Side chains at a nanobody interface

Our starting design is a nanobody directed at a PspA-associated domain-containing protein from Bacillota.

The target, possibly a single domain of that protein, reads: MIIRVLTEGQYRLDGNALAELDAMDDSLLDAVGAGDEQQFAERLRQVVELVQTRGKRIPDDELVESDLVIPAPDTTLEEARELFAGYPRNLR

The starting nanobody reads: QWQLVESGGGLVQAGGSLRLSCTASGFISSFKLVGWYRQTAGNEREWVAAISSGGYTDYADSVKGRFTISRDNAKNTVYLQMNSLKPEDTAVYYCAARKFGIIIGPGGEAYWGQGTPVTVSS

Folding the sequences together gives this model.
Amino acid sequence: MIIRVLTEGQYRLDGNALAELDAMDDSLLDAVGAGDEQQFAERLRQVVELVQTRGKRIPDDELVESDLVIPAPDTTLEEARELFAGYPRNLR
Amino acid sequence: QWQLVESGGGLVQAGGSLRLSCTASGFISSFKLVGWYRQTAGNEREWVAAISSGGYTDYADSVKGRFTISRDNAKNTVYLQMNSLKPEDTAVYYCAARKFGIIIGPGGEAYWGQGTPVTVSS
């Protein structure tokens, strides 16, 4: 699975790391729903760290389509909630 | 084949109530986010409410306090309880579900229902 972390690059992630990402995604979504800025920031940092440490970085000169896009590590809860409210207006 | 089916729409007088149901052909618990959306003729779909796999809910300001989203995993169904209905709530209501809850990105699949029409008369 090809994952882009905005501002950070693309990573290939597979196996058990994908399962861990899936579980952390639940925690991230719960933080958004609860309106907890500190929990959101901590969970987003943990998600980005998982992708960056367990994934294989794809060189920037390779043209590969991403399967998932994760927000930039400094994304605020307010920015995330605006996208949550707009979801899935941009999906089909 | 994966499908969502909305039901419970109809004609109701202002001040009345309706409960919409969204039933999945697979397990609704496999979706991290389920939401309700509505659309009036000539306009883009408007987000109404969402519920996460953890049970957290959020609402558009226009429906907050009047609408309640809930989930019953045993019945494989998400509900939208609509109270104190206004003529402005008239729309086709859609259920949508997403397997990935990562907040930004086009990478998660979203599944849409066919819609259930709601008409609120004065």
């Amino acid at each position: 699975m090809i994952i882009r972390v905005l501002t950070e690059g693309q990573y290939r992630l597979d196996g058990n790391a994908l399962a861990e990402l899936d579980a952390m995604d639940d925690s991230l979504l719960d933080a958004v729903g609860a309106g907890d800025e500190q929990q959101f920031a901590e969970r987003l940092r943990q998600v980005v760290e998982l992708v960056q440490t367990r994934g294989k970085r794809i060189p920037d000169d390779e043209l590969v389509e991403s399967d998932l896009v994760i927000p930039a590590p400094d994304t605020t809860l307010e920015e995330a909630r605006e996208l949550f409210a707009g979801y899935p207006r941009n999906l089909r | 084949q994966w499908q969502l089916v909305e039901s419970g729409g109809g004609l109701v007088q202002a001040g009345g109530s309706l409960r919409l149901s969204c039933t999945a052909s697979g397990f609704i618990s496999s979706f991290k986010l389920v939401g309700w959306y509505r659309q009036t003729a000539g306009n883009e779909r408007e987000w109404v409410a969402a519920i996460s796999s953890g049970g957290y809910t959020d609402y558009a300001d226009s429906v907050k306090g009047r609408f309640t989203i809930s989930r019953d995993n045993a019945k494989n169904t998400v509900y939208l309880q609509m109270n104190s209905l206004k003529p402005e709530d008239t729309a086709v209501y859609y259920c949508a579900a997403r397997k990935f809850g990562i907040i930004i990105g086009p990478g998660g699949e979203a599944y849409w229902g066919q819609g259930t029409p709601v008409t609120v008369s004065s």

Every structure and outcome here is computed, and none is measured. Numbering runs sequentially along each chain, without an antibody scheme, and residues belong to the binder unless assigned to the target.

From CDR1, K32 forms salt bridges with the target's D22 and D26. CDR2 lies farther along the same target helix, while the CDR3 backbone hydrogen-bonds to the target's D25. Framework residues Y37 and W47 rest against the target's P88 and A85, respectively. This is our working design, and each variant is compared with the working design of the moment.

In CDR2, Y56 lies against the target's G33 and A34. With Y56V, would you expect a stronger or weaker binder? Weaker, by prediction. No reliable pose emerges, but a short, branched valine plausibly cannot cover these small helix residues as a flat ring does.

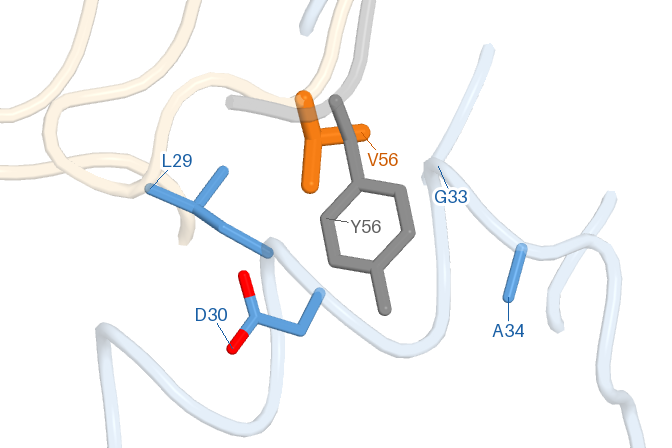
Y56V is shown near the target's D30, G33 and A34, with the old side chain gray, the new one orange and target residues blue. In every panel, a dashed line is a polar contact in that particular model; the text follows the consensus of the predictions, so the two can differ.

In CDR3, G101 hydrogen-bonds through its backbone to the target's D25. Can G101H be regarded as beneficial? No, it is predicted to be detrimental. The variant's placement is uncertain, so we can only suspect that histidine crowds this part of the loop.

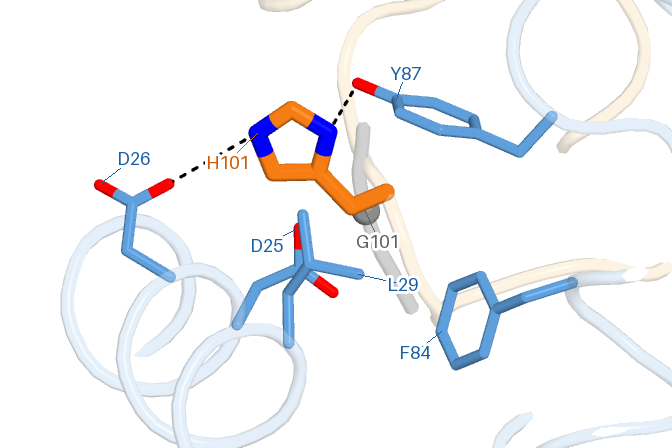
G101H is shown with the target's D25, D26, L29 and Y87.

Y56A takes away the ring covering the target's G33 and A34. Could you tell me whether that hurts the interaction? Yes, the prediction says it does. Again the pose is unreliable, though a methyl group would presumably leave that patch bare.

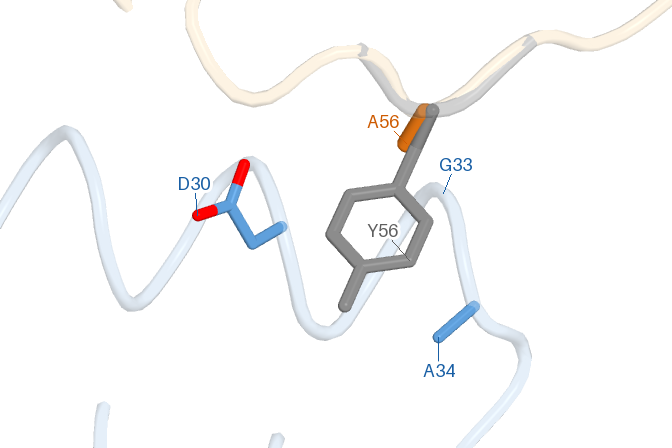
Y56A is laid onto the earlier pose beside the target's D30, G33 and A34.

G101R puts a positive charge on the residue whose backbone meets the target's D25. Will the binder engage more strongly? No, less strongly, as computed, and without a dependable pose. Since histidine also loses, glycine's size or flexibility may matter more than a complementary charge.

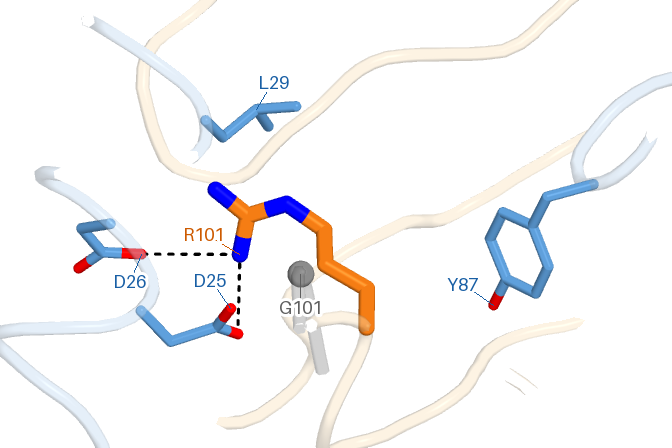
G101R appears with the target's D25, D26, L29 and Y87.

Next door, F100 leans on the target's L68. Would you call F100V stronger or weaker? Neither; predicted binding is comparable, and we keep phenylalanine. Valine only grazes the target's D25 and L68, suggesting that the phenyl ring contributes little.

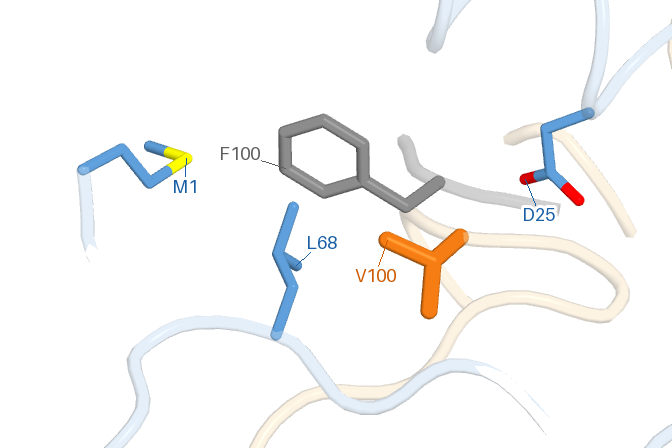
F100V is drawn beside the target's D25 and L68.

In CDR2, D58 forms a salt bridge with the target's R81. Is D58F beneficial? Yes, predicted binding improves greatly, and the swap enters the working design. F58 settles against the target's V32, G33 and F84, while K32 and A110 gain packing with the target's D26 and P88, respectively. Burying this nonpolar patch between helices is probably worth more than a salt bridge that competes with water.

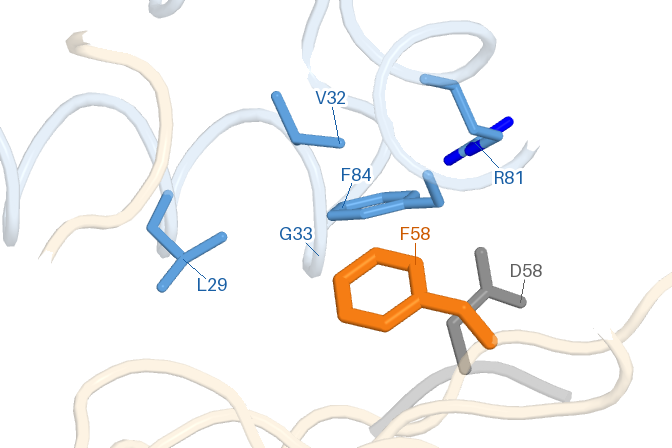
D58F is shown among the target's V32, G33, R81 and F84.

In CDR3, I102 now nestles among the target's L28, L29, V32 and P71, its backbone bonded to the target's D25. Is I102N likely to hurt? Yes, severely, by prediction. Asparagine keeps the backbone bond but packs only against the target's D25 and L29. The pose shifts, and K32 loses a salt bridge to the target's D25. A polar amide seems poorly suited to this oily pocket.

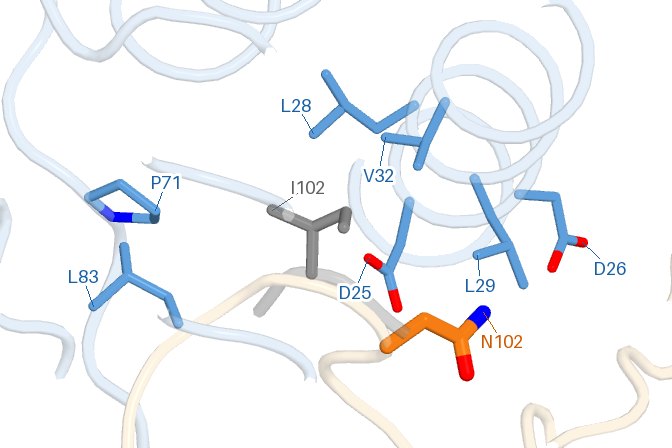
I102N appears with the target's D25, L28, L29, V32 and P71.

I102L offers that same pocket an isomer of isoleucine. Will it engage the target more strongly? No, less strongly, as modelled. The backbone bond survives, but leucine meets the target's L28 and F84, giving up the target's L29, V32 and P71. The position of the branch apparently matters along with hydrophobicity.

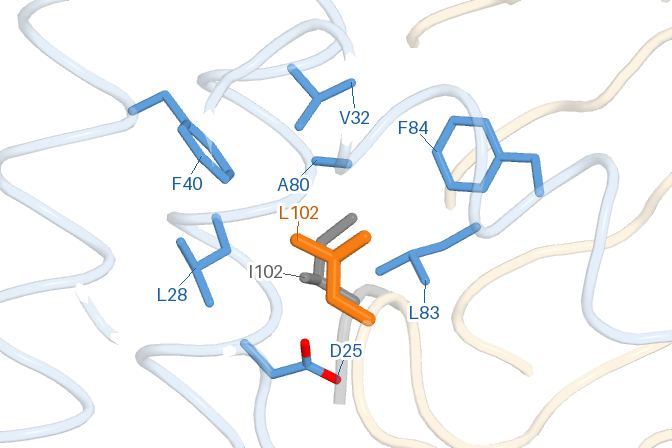
I102L is drawn with the target's D25, L28, V32 and F84.

F100Y adds a hydroxyl to the ring resting on the target's L68. Stronger or weaker? Neither; the prediction is much as before, and F100 stays. Tyrosine makes the same contact, and its hydroxyl appears to find no partner.

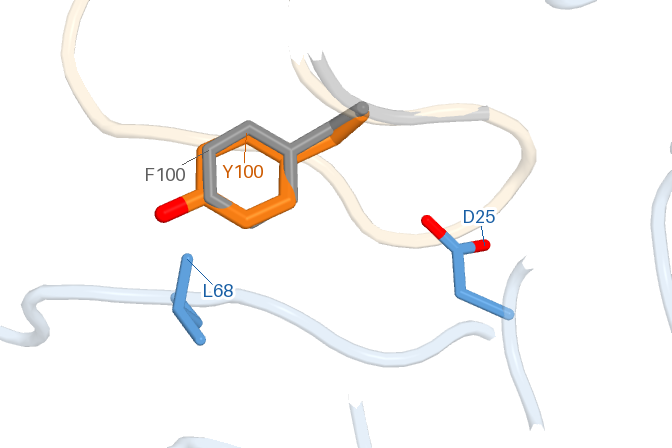
F100Y is shown beside the target's D25 and L68.

F58 covers the target's V32, G33 and F84. Can we regard F58I as beneficial? No, it is computed to be detrimental. Isoleucine touches the same residues, and Y37 even gains a hydrogen bond to the backbone of the target's F84. The contacts do not explain the loss, though a flat ring may fit more closely.

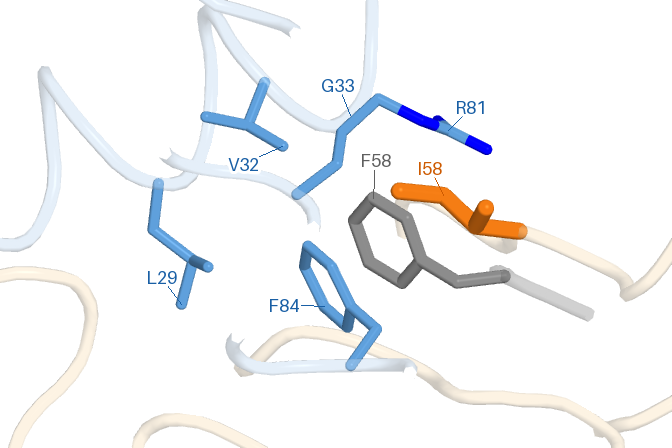
F58I appears among the target's V32, G33 and F84.

In CDR3, G108 just brushes the target's L91. Would you say G108S hurts? Yes, predicted binding falls. Serine skims the target's L68 instead, F100 gains contact with the target's D25, and I102 leaves the target's V32. Replacing glycine may disturb the loop's shape.

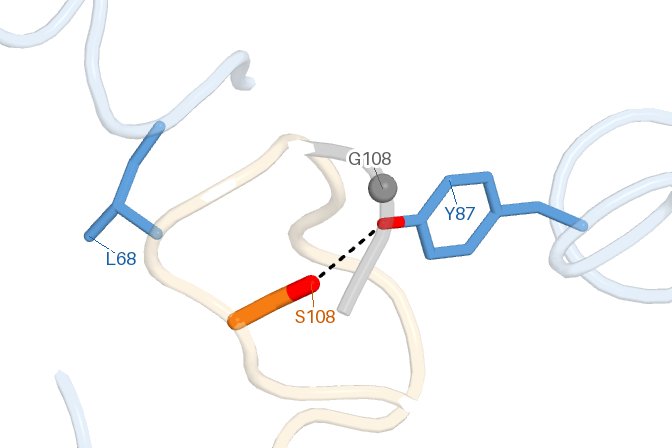
G108S is shown near the target's L68 and Y87, with the old binder laid onto the new pose.

F58G removes the side chain lying over the target's V32, G33 and F84. Will the binder hold more strongly? No, less strongly, by prediction. Only a faint touch on the target's F84 remains, supporting the idea that this patch needs covering.

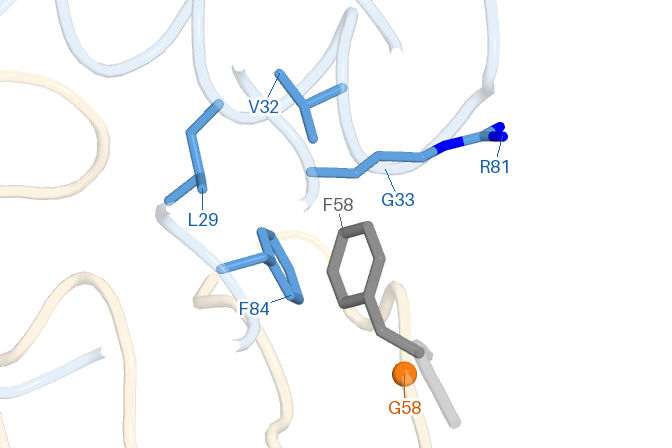
F58G is drawn with the target's V32, G33 and F84.

Y56 now spans the target's D30, G33 and A34. Would Y56M make a stronger or weaker binder? Weaker, as computed. Methionine reaches only the target's G33, while S52 and I102 lose the target's L29 and V32, respectively. Like valine and alanine, it probably lacks the breadth of a ring.

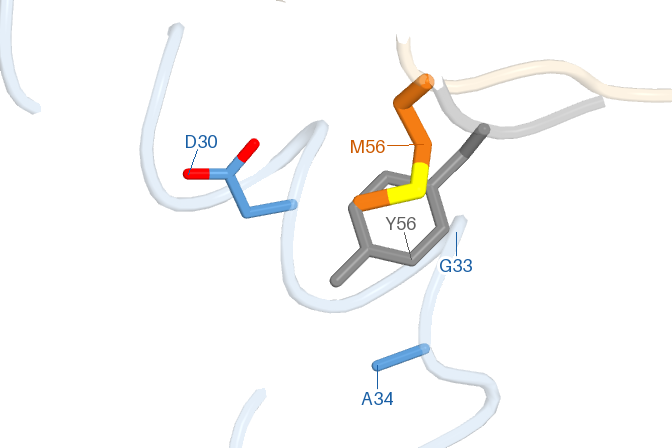
Y56M appears beside the target's D30, G33 and A34.

In CDR3, G105 lightly touches the target's D67 and L68. Does G105A count as beneficial? Yes, predicted binding improves, and it joins D58F in the working design. Alanine's own contacts stay faint, but P106 gains packing with the target's V69 and a backbone hydrogen bond to the target's R89. K99 reaches the target's L91, while R98, I102 and I103 give up some packing. The benefit may be indirect, with alanine favoring a useful loop conformation.

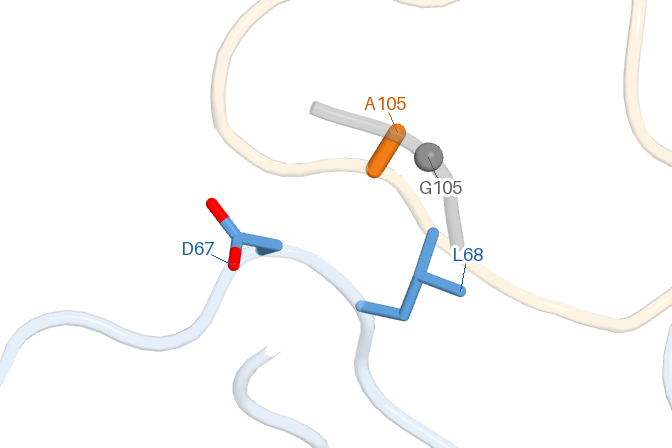
G105A is shown with the target's D67 and L68.

K32 now pairs with the target's acidic D22, D25 and D26. Could you tell me whether K32Y hurts? Yes, the predicted loss is large. Tyrosine rests against the target's D22 and D26, but the salt bridges and a hydrogen bond to the target's D22 backbone disappear. This acidic cluster probably needs a positive partner.

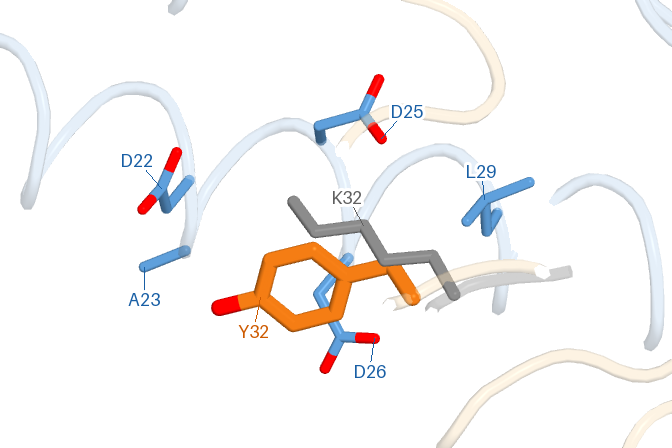
K32Y is drawn beside the target's D22, D25 and D26.

Late in CDR3, A110 touches the target's P88 and pairs backbone to backbone with the target's R89 and L91. Will A110W engage more strongly? No, about as strongly by prediction, so alanine stays. Tryptophan retains the target's P88 but loses the backbone pairing. The contacts do not show what compensates.

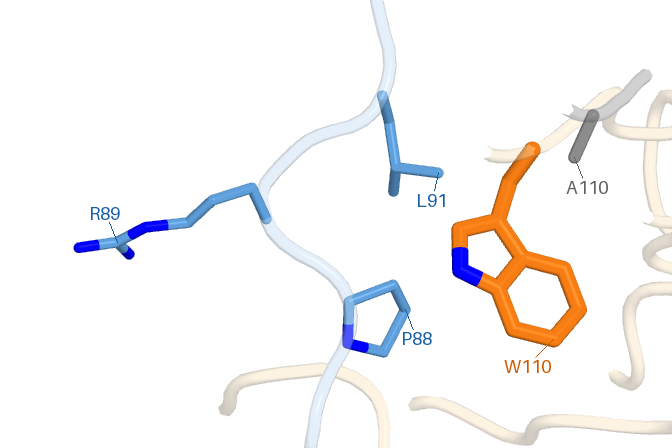
A110W appears with the target's P88, R89 and L91.

P106 sits against the target's V69, with a backbone bond to the target's R89. Would you call P106A stronger or weaker? Weaker, as modelled. Alanine packs and bonds with the target's D67 instead, and E109 loses packing with the target's P88 and backbone pairing with the target's R89. Proline's rigidity may keep this stretch aligned.

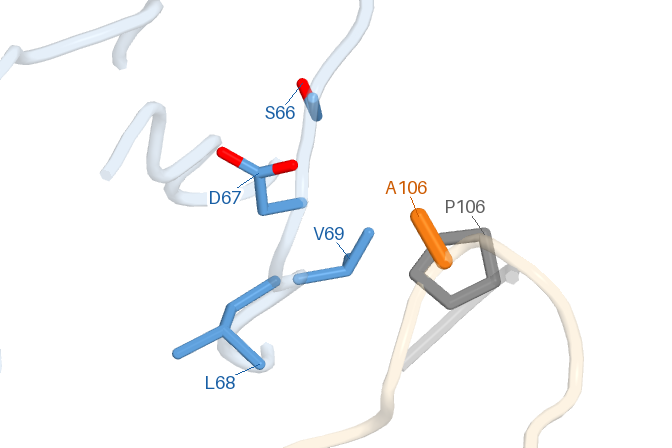
P106A is shown along the target's S66, D67, L68 and V69.

At the end of CDR3, Y111 leans on the target's L91. Can Y111F be considered beneficial? No, it is predicted to be detrimental. Phenylalanine has no lasting contact with the target, and K99, P106 and E109 also lose contacts. The hydroxyl may help position the loop, though how is unclear.

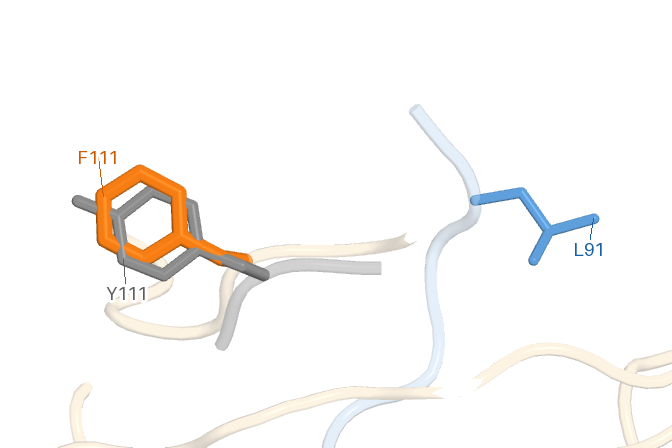
Y111F is drawn beside the target's L91.

F100W enlarges the ring that rests on the target's L68. Is that likely to hurt? No, it is predicted to help, and we carry it forward. Tryptophan spans the target's L18, L21, D22, D25 and L68, while I103 trades the target's L21 for its I70. The larger indole seems to bridge helix and strand in a way that valine, phenylalanine and tyrosine do not.

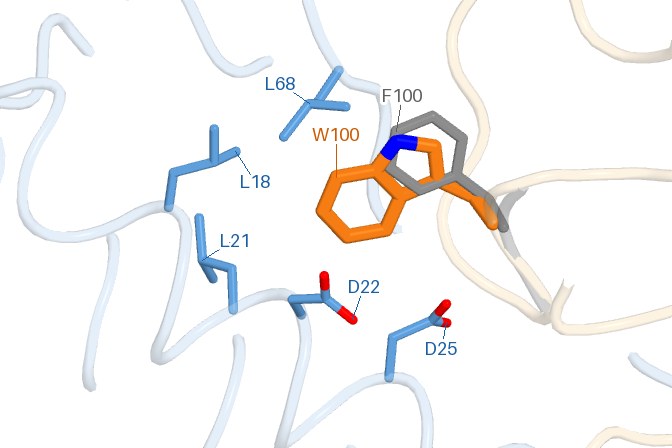
F100W appears among the target's L18, L21, D22, D25 and L68.

The best design overall therefore carries D58F/F100W/G105A. Its interface is modelled with confidence, and its predicted binding is far better than that of the start.

Its sequence is: QWQLVESGGGLVQAGGSLRLSCTASGFISSFKLVGWYRQTAGNEREWVAAISSGGYTFYADSVKGRFTISRDNAKNTVYLQMNSLKPEDTAVYYCAARKWGIIIAPGGEAYWGQGTPVTVSS

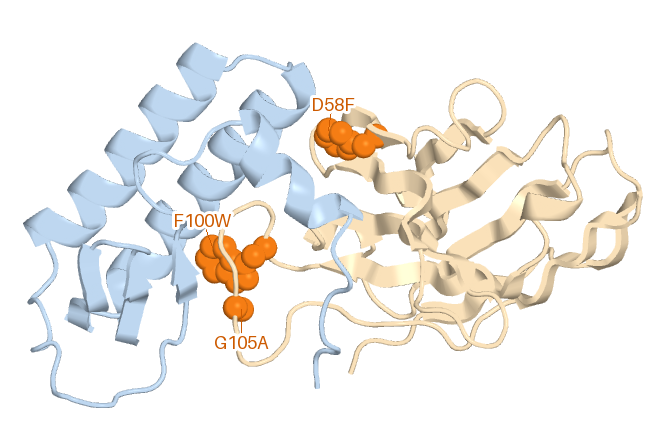
The whole final complex shows the target in pale blue and the binder in pale orange, with the D58F/F100W/G105A side chains as orange spheres.

What, then, does this target want? The predictions favor a positive charge at binder position 32, facing the target's D22, D25 and D26, and isoleucine at 102, in the pocket around the target's L28, L29 and P71. They favor broad rings: tyrosine at 56 over the target's G33 and A34, phenylalanine at 58 against its V32 and F84, and tryptophan at 100 between its L21 and L68. Elsewhere in CDR3, whose backbone bonds to the target's D25, V69, R89 and L91, they prefer glycine at 101 and 108, alanine at 105, proline at 106 and tyrosine at 111.

They argue against removing the charge at 32, putting a polar or differently branched residue at 102, giving up the rings at 56 and 58, or adding bulk at 101. At 110, enlarging alanine to tryptophan brings no predicted benefit.